A nanobody against an Aeromonas DUF2314 protein

The target is a DUF2314 domain-containing protein from Aeromonas, and the sequence used may represent one domain of it. The site combines strands bearing aromatic and aliphatic side chains with loops that supply prolines and a lysine. All structures and binding outcomes here are computed predictions rather than measurements.

Target sequence: MKPYKLTNAEEKAAAFPNTFKLPDAEARASLGPGIYAKLGFEPCIENCPTERMWVLVLNRLEGQPYLYEGILKNDPEFFPPEMLSCYDVVHFSPEHILDILRP

Starting nanobody: EVQLVESGGGVVQPGRSLRLSCAASGFTISSSDMHWVRQAPGKGLEWIGNIIYKGKTFYNPSLKSLVTISRDDSTNTLYLQMNSLRAEDTAIYYCARDSESGLRLLYWGKGTLVTVSS

The predicted pose of the binder on its target:
């Protein structure tokens, strides 16, 4: 069981269309190795805030074209290191992507 | 002044191996995440992999079996070992350093050309 859930950025944007914007769906679906994606990490701990952190994409997984594998590039503030640390592997999909940074 | 200078490129035959070097100055190479990136003629940038400040490496899965990234802290030098080279490996190869924030590749070398041709 993961120590967190990922924010569904598509659902958040739909709920708050005037204040919340995402990269377009085509951009979020076309990431590859070396691209950075911003994700929202919601701790599975009561009263802990969501942390928005960057993930360096390593792999677009075979047979699941919307499932990415990456490594976390920030040190979490609200997670103990044994639960989530910089460079931990993170799996995510296009609906989780809050922002994209290309090299 | 931060500088990154790649070397070791040239013309090589298919099936051969090649080691590229990236000499770093103006910072300690082990204090940053360091990357190799390449660009084939007429193509976009392709990320090869990185070595993080603690020494662990991560690779583009399509290249993982063909390349090894290492560094020598005593000479402040990053290396890219490439094996079983193919014509599609013809590219300009760049080393790059993450920014202080770790969110983008801010410092790039000028690149070294590798041409794989019989």
């Amino acid at each position: 069981m993961k120590p967190y859930k990922l924010t569904n950025a598509e659902e958040k944007a739909a709920a708050f269309p005037n204040t919340f914007k995402l990269p377009d769906a085509e951009a979020r679906a076309s990431l590859g190795p070396g691209i950075y994606a911003k994700l929202g990490f919601e701790p599975c701990i009561e009263n802990c805030p969501t942390e928005r952190m960057w993930v360096l994409v390593l792999n677009r997984l075979e047979g699941q074209p919307y499932l990415y594998e990456g490594i976390l590039k920030n040190d979490p503030e609200f997670f103990p290191p044994e639960m989530l640390s910089c460079y931990d592997v993170v799996h995510f999909s296009p609906e989780h992507i809050l922002d994209i940074l290309r090299p | 002044e931060v500088q990154l200078v790649e070397s070791g490129g040239g013309v090589v035959q298919p099936g051969r191996s090649l080691r590229l070097s990236c000499a770093a100055s103006g910072f300690t190479i082990s204090s940053s995440d360091m990357h190799w990136v390449r660009q084939a003629p007429g193509k976009g940038l392709e990320w090869i992999g990185n070595i993080i400040y603690k020494g662990k490496t991560f690779y583009n899965p399509s290249l993982k079996s063909l390349v090894t990234i290492s560094r020598d802290d005593s000479t402040n030098t990053l290396y890219l070992q490439m094996n079983s080279l193919r014509a599609e490996d013809t590219a300009i190869y760049y080393c790059a350093r993450d920014s202080e924030s770790g969110l983008r590749l801010l410092y790039w070398g000028k690149g070294t050309l590798v041409t794989v041709s019989s």

Numbering runs sequentially along each chain, without an antibody scheme. At the start, binder D33 in CDR1 and D98 in CDR3 form salt bridges with target K73 and hydrogen-bond to target Y87 and Y36, respectively. CDR2 gathers around target Y87, while framework W47 lies against target P33, G34, L56 and L58. Each candidate is made from the best design so far, the incumbent, and compared with it.

The first candidate changes F to Y at position 58 in CDR2 and ranks higher for predicted binding, becoming the incumbent. Phenylalanine touches target L58, I71 and Y87. Tyrosine keeps L58 and I71 but leaves Y87, and binder P61 gains target P33. The ring still covers the aliphatic patch, but the contacts do not clearly explain the benefit.

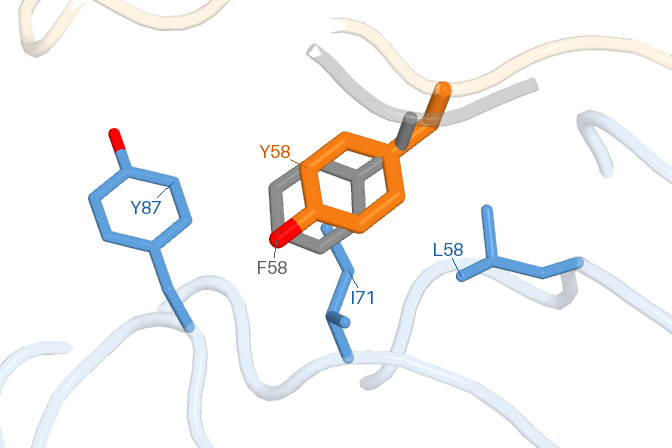
F to Y at position 58 beside target L58, I71 and Y87, with the old side chain gray, the new one orange and target residues blue. Throughout, dashed lines are the polar contacts of just the one model drawn; the description keeps to bonds found in a majority of the models.

Y to S at position 53 in CDR2 is predicted to be about neutral for binding, so the incumbent stays. Tyrosine rests on target Y87, whereas serine only grazes it, and binder W47 loses target L56. Neither contact appears essential.

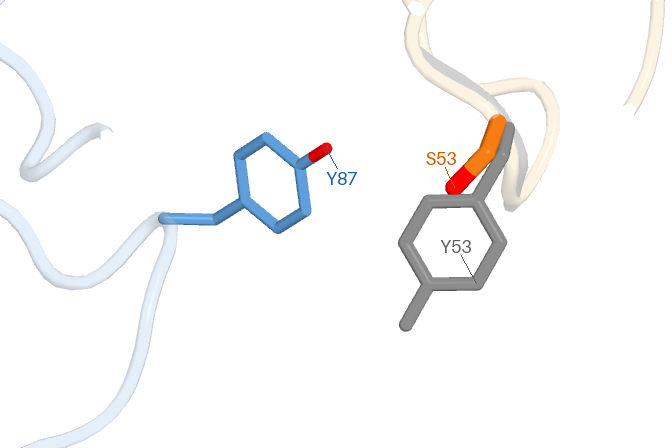
Y to S at position 53, with target Y87.

Y to H at position 58 is modelled as strongly affinity-lowering. Histidine keeps target L58 but loses I71, and binder W47 again leaves target L56. A smaller, more polar ring probably covers this hydrophobic patch less well than tyrosine or phenylalanine.

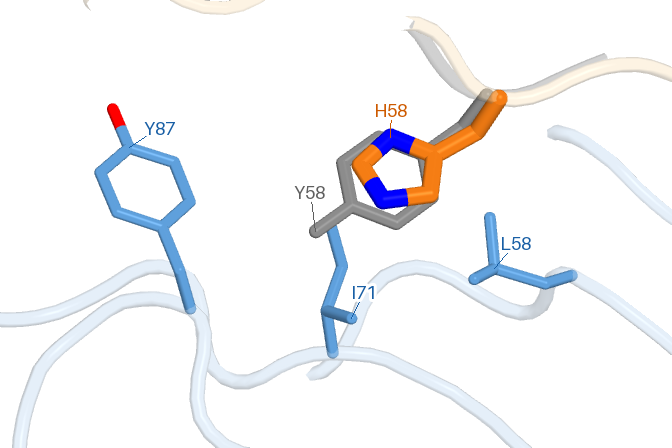
Y to H at position 58, with target L58, I71 and Y87.

In CDR3, L to Y at position 103 together with R to L at position 104 strengthens predicted binding, and both mutations carry forward. Where leucine 103 meets only target W54, tyrosine also reaches Y36 and L101. Position 104 gives up its contact with target L101, binder W47 loses target L56, and the backbone of binder S101 gains a hydrogen bond to target N74. The broad ring plausibly suits this aromatic surface, although the pair alone cannot assign credit.

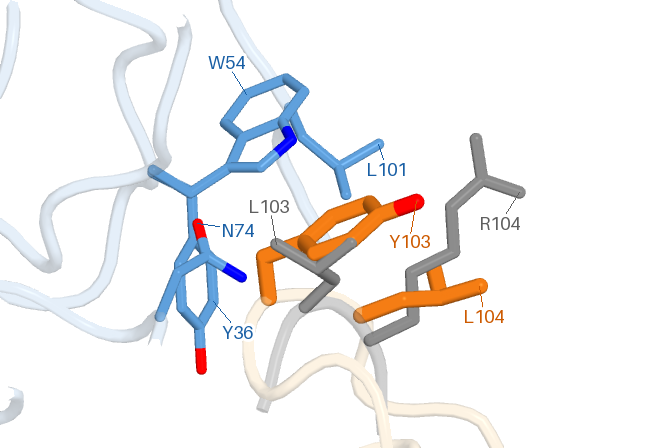
L to Y at position 103 and R to L at position 104, with target Y36, W54, N74 and L101.

The next candidate combines D to E at position 33 with Y to M at position 58, and its predicted binding is judged far worse. It has no reliable pose from which to read new contacts. Glutamate may be too long to engage target K73 and Y87 as aspartate does, and methionine removes the ring from target L58 and I71.

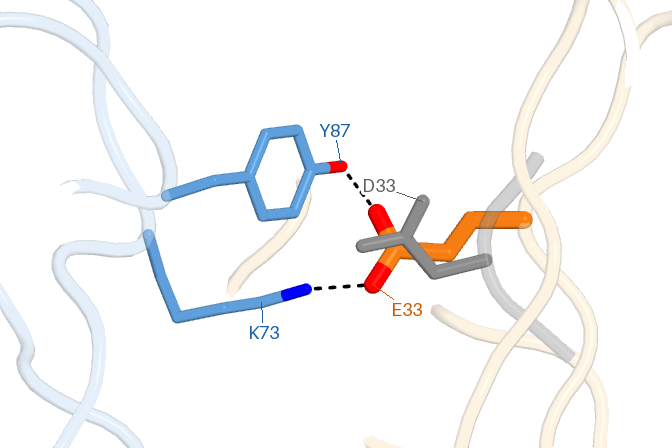
D to E at position 33, with target K73 and Y87.

Against the incumbent, G to D at position 102 in CDR3 ranks lower for predicted binding. Glycine skims target Y36 and K73, while aspartate brushes W54 instead. The hydrogen bond to target N74 disappears, and binder Y103 loses target Y36 and L101, suggesting that the added side chain shifts the loop.

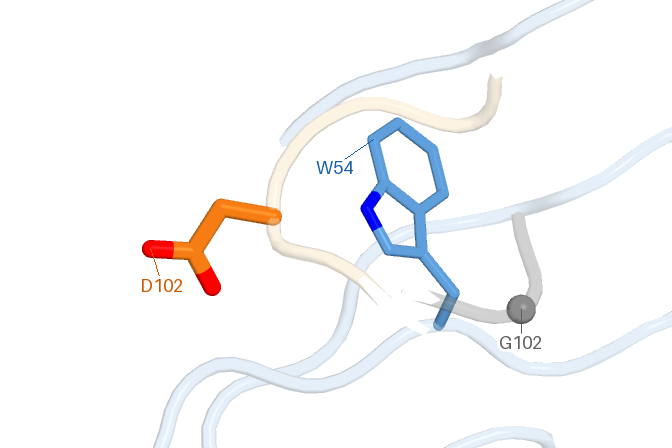
G to D at position 102 near target W54, with the old binder laid onto the new pose.

S to N at position 101 in CDR3 is roughly neutral for computed binding and is not adopted. Both residues hydrogen-bond to target N74 through the backbone, which probably explains the tolerance.

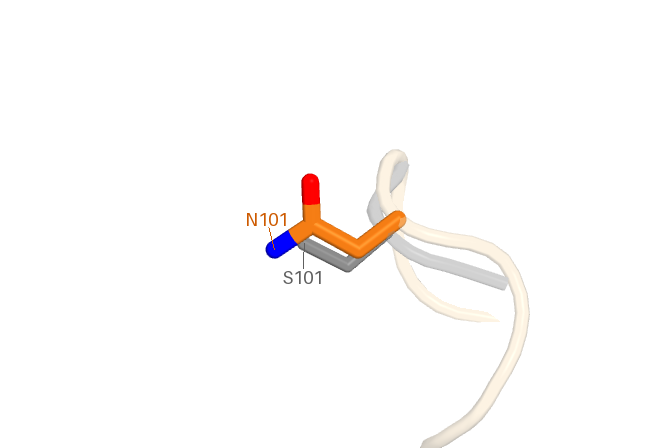
S to N at position 101, with no target residue near enough to draw.

Y to F at position 53 with Y to V at position 58 is predicted to lower affinity sharply. The tyrosines lie against target Y87 and the L58 and I71 patch, respectively, but the candidate cannot be placed with confidence. Since position 53 tolerates serine, the short valine is the likelier cause, though it is not tested alone.

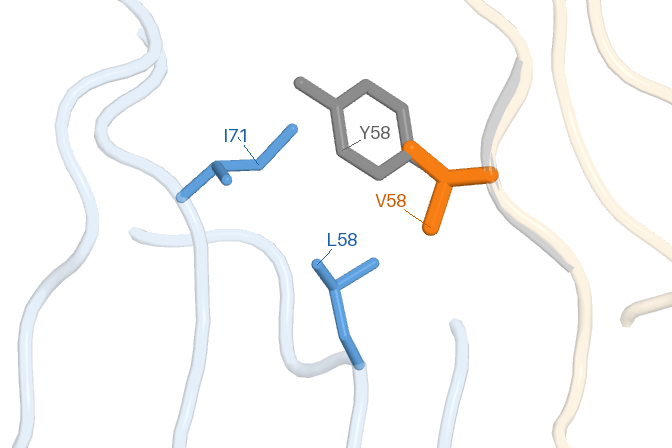
Y to V at position 58, laid onto the earlier pose beside target L58 and I71.

Y to L at position 103 weakens predicted binding. Leucine retains target W54 but loses Y36 and L101. This reversal isolates position 103 and supports a contribution from tyrosine, probably through its wider packing surface.

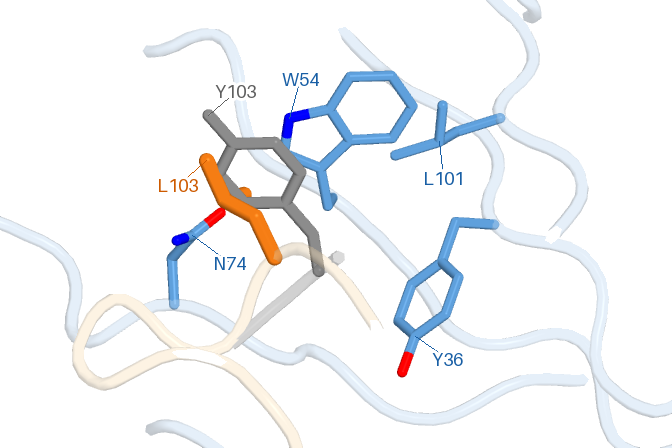
Y to L at position 103, with target Y36, W54, N74 and L101.

When G to E at position 102 accompanies Y to L at position 103, computed binding is far worse. Glycine's light contacts and tyrosine's packing give way to no persistent contact at either position, and the bond to target N74 is lost. The drop exceeds that for leucine alone, suggesting that glutamate further disturbs the loop.

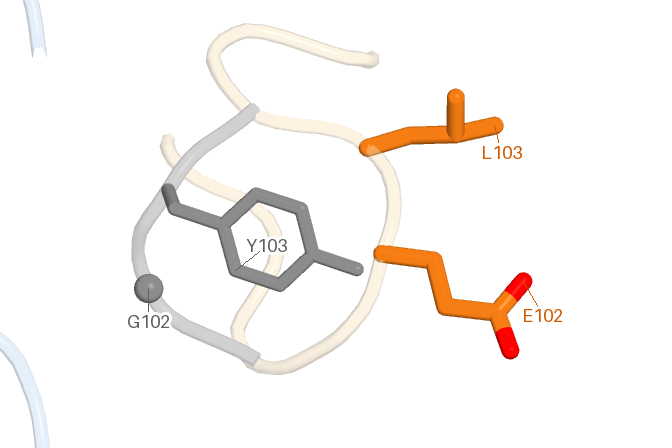
G to E at position 102 and Y to L at position 103, with the old binder laid onto the new pose.

I to Y at position 52 in CDR2 with Y to V at position 103 ranks far below the incumbent for predicted binding. No dependable pose emerges. Added bulk against target Y87 or reduced coverage of target Y36, W54 and L101 could be responsible.

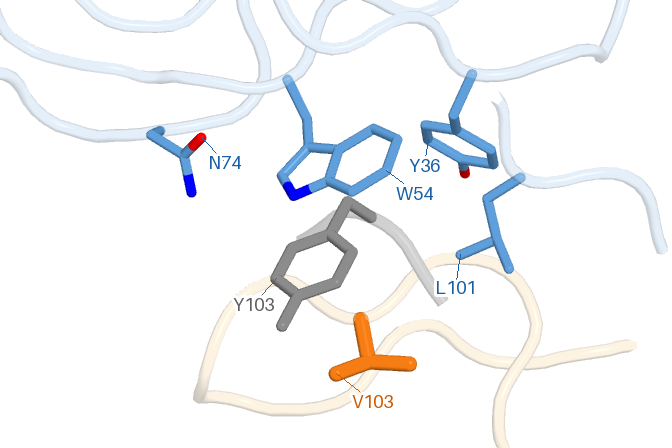
Y to V at position 103, laid onto the earlier pose beside target Y36, W54, N74 and L101.

H to F at position 35 in CDR1 with Y to I at position 58 is very unfavorable for modelled binding. Histidine only brushes target Y36 and L56, while tyrosine covers target L58 and I71. The new contacts are unresolved, so the result fits a preference for a ring at 58 without excluding harm at 35.

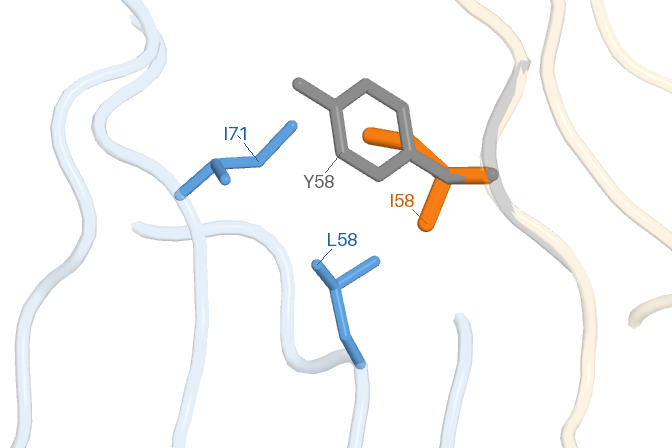
Y to I at position 58, laid onto the earlier pose beside target L58 and I71.

I to W at position 52 with G to I at position 102 is computed to be strongly affinity-lowering. Both mutations add bulk, the first beside target Y87 and the second near target Y36 and K73. Crowding is plausible, but the pose is too uncertain to show it.

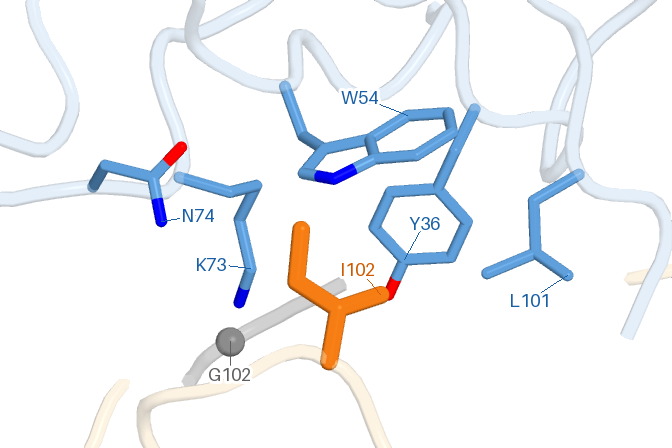
G to I at position 102, with target Y36, W54, K73, N74 and L101.

I to T at position 52 greatly weakens predicted binding. Isoleucine sits against target Y87, and with the smaller, more polar threonine the binder has no reliable placement. This single mutation suggests that a well-fitted hydrophobic side chain matters here.

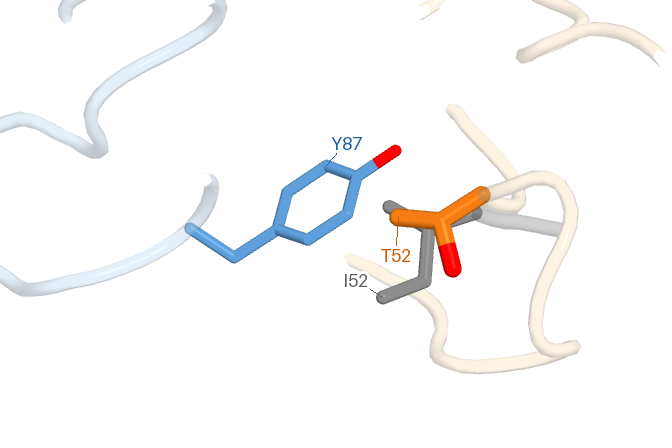
I to T at position 52, with target Y87.

The candidate with D to L at position 98 and G to W at position 102 is judged far worse in predicted binding. Its pose is uncertain, but leucine cannot reproduce aspartate's salt bridge to target K73 or hydrogen bond to target Y36. Tryptophan may also overfill the space beside those residues.

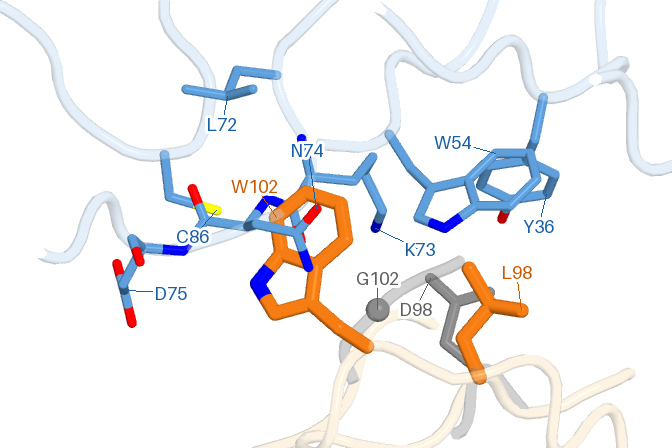
D to L at position 98 and G to W at position 102, laid onto the earlier pose among target residues including Y36, W54, K73 and N74.

H to L at position 35 with Y to L at position 103 ranks far lower for predicted binding, with no trustworthy pose. Leucine at 103 alone costs less, so replacing histidine probably adds harm despite its faint contact with target Y36 and L56.

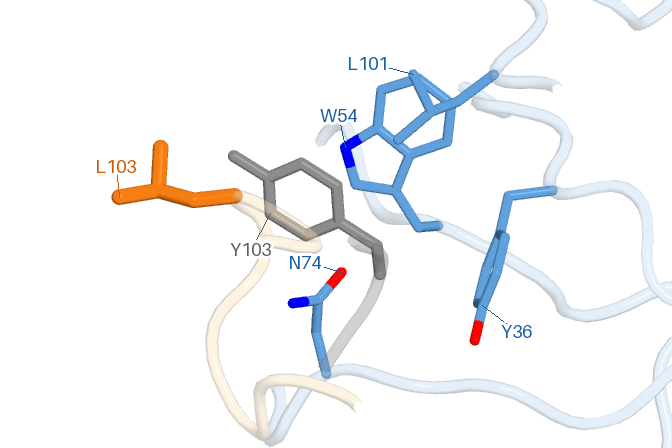
Y to L at position 103, laid onto the earlier pose beside target Y36, W54, N74 and L101.

L to R at position 104 is favorable for predicted binding and is kept, restoring the starting residue. Leucine has no lasting target contact, whereas arginine grazes target Y36 and L101, and binder Y103 loses target Y36. These small shifts do not readily explain the gain.

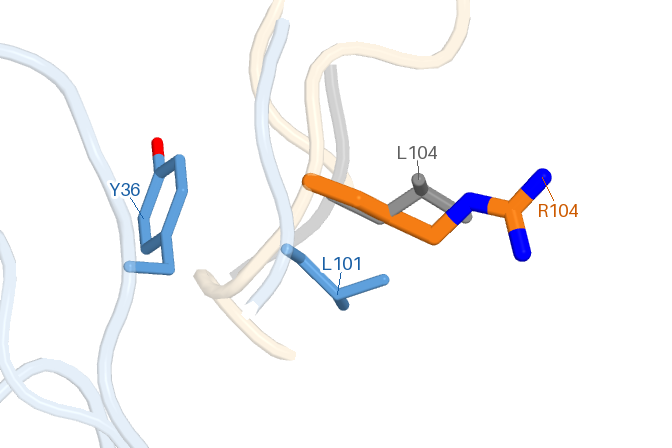
L to R at position 104, with target Y36 and L101.

This last incumbent is the best design overall. It differs from the start by F to Y at position 58 and L to Y at position 103, and ranks far higher for predicted binding, with a moderately confident interface.

Final nanobody: EVQLVESGGGVVQPGRSLRLSCAASGFTISSSDMHWVRQAPGKGLEWIGNIIYKGKTYYNPSLKSLVTISRDDSTNTLYLQMNSLRAEDTAIYYCARDSESGYRLLYWGKGTLVTVSS

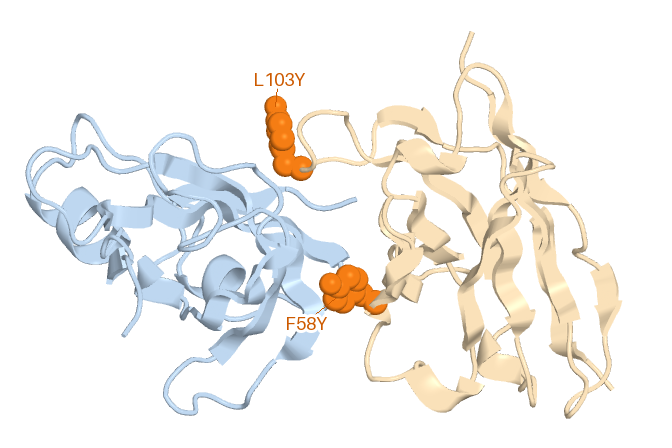
The final complex, with the target pale blue, the binder pale orange and side chains that differ from the start as orange spheres.

The predictions favor tyrosine at binder position 58 over target L58 and I71, tyrosine at 103 against target W54 and L101, isoleucine at 52 against target Y87, and arginine over leucine at 104. The best design keeps binder D33 and D98 paired with target K73, as well as binder H35, although these are altered only in double mutations. Its framework adds packing, with W47, N60 and P61 around target P33, and L45 and W108 on target P103. Serine at binder position 53 and asparagine at 101 are tolerated. The predictions argue against smaller or nonaromatic side chains at 58 and 103, threonine at 52, and replacing glycine at 102 with an acidic or, less certainly, a bulky residue.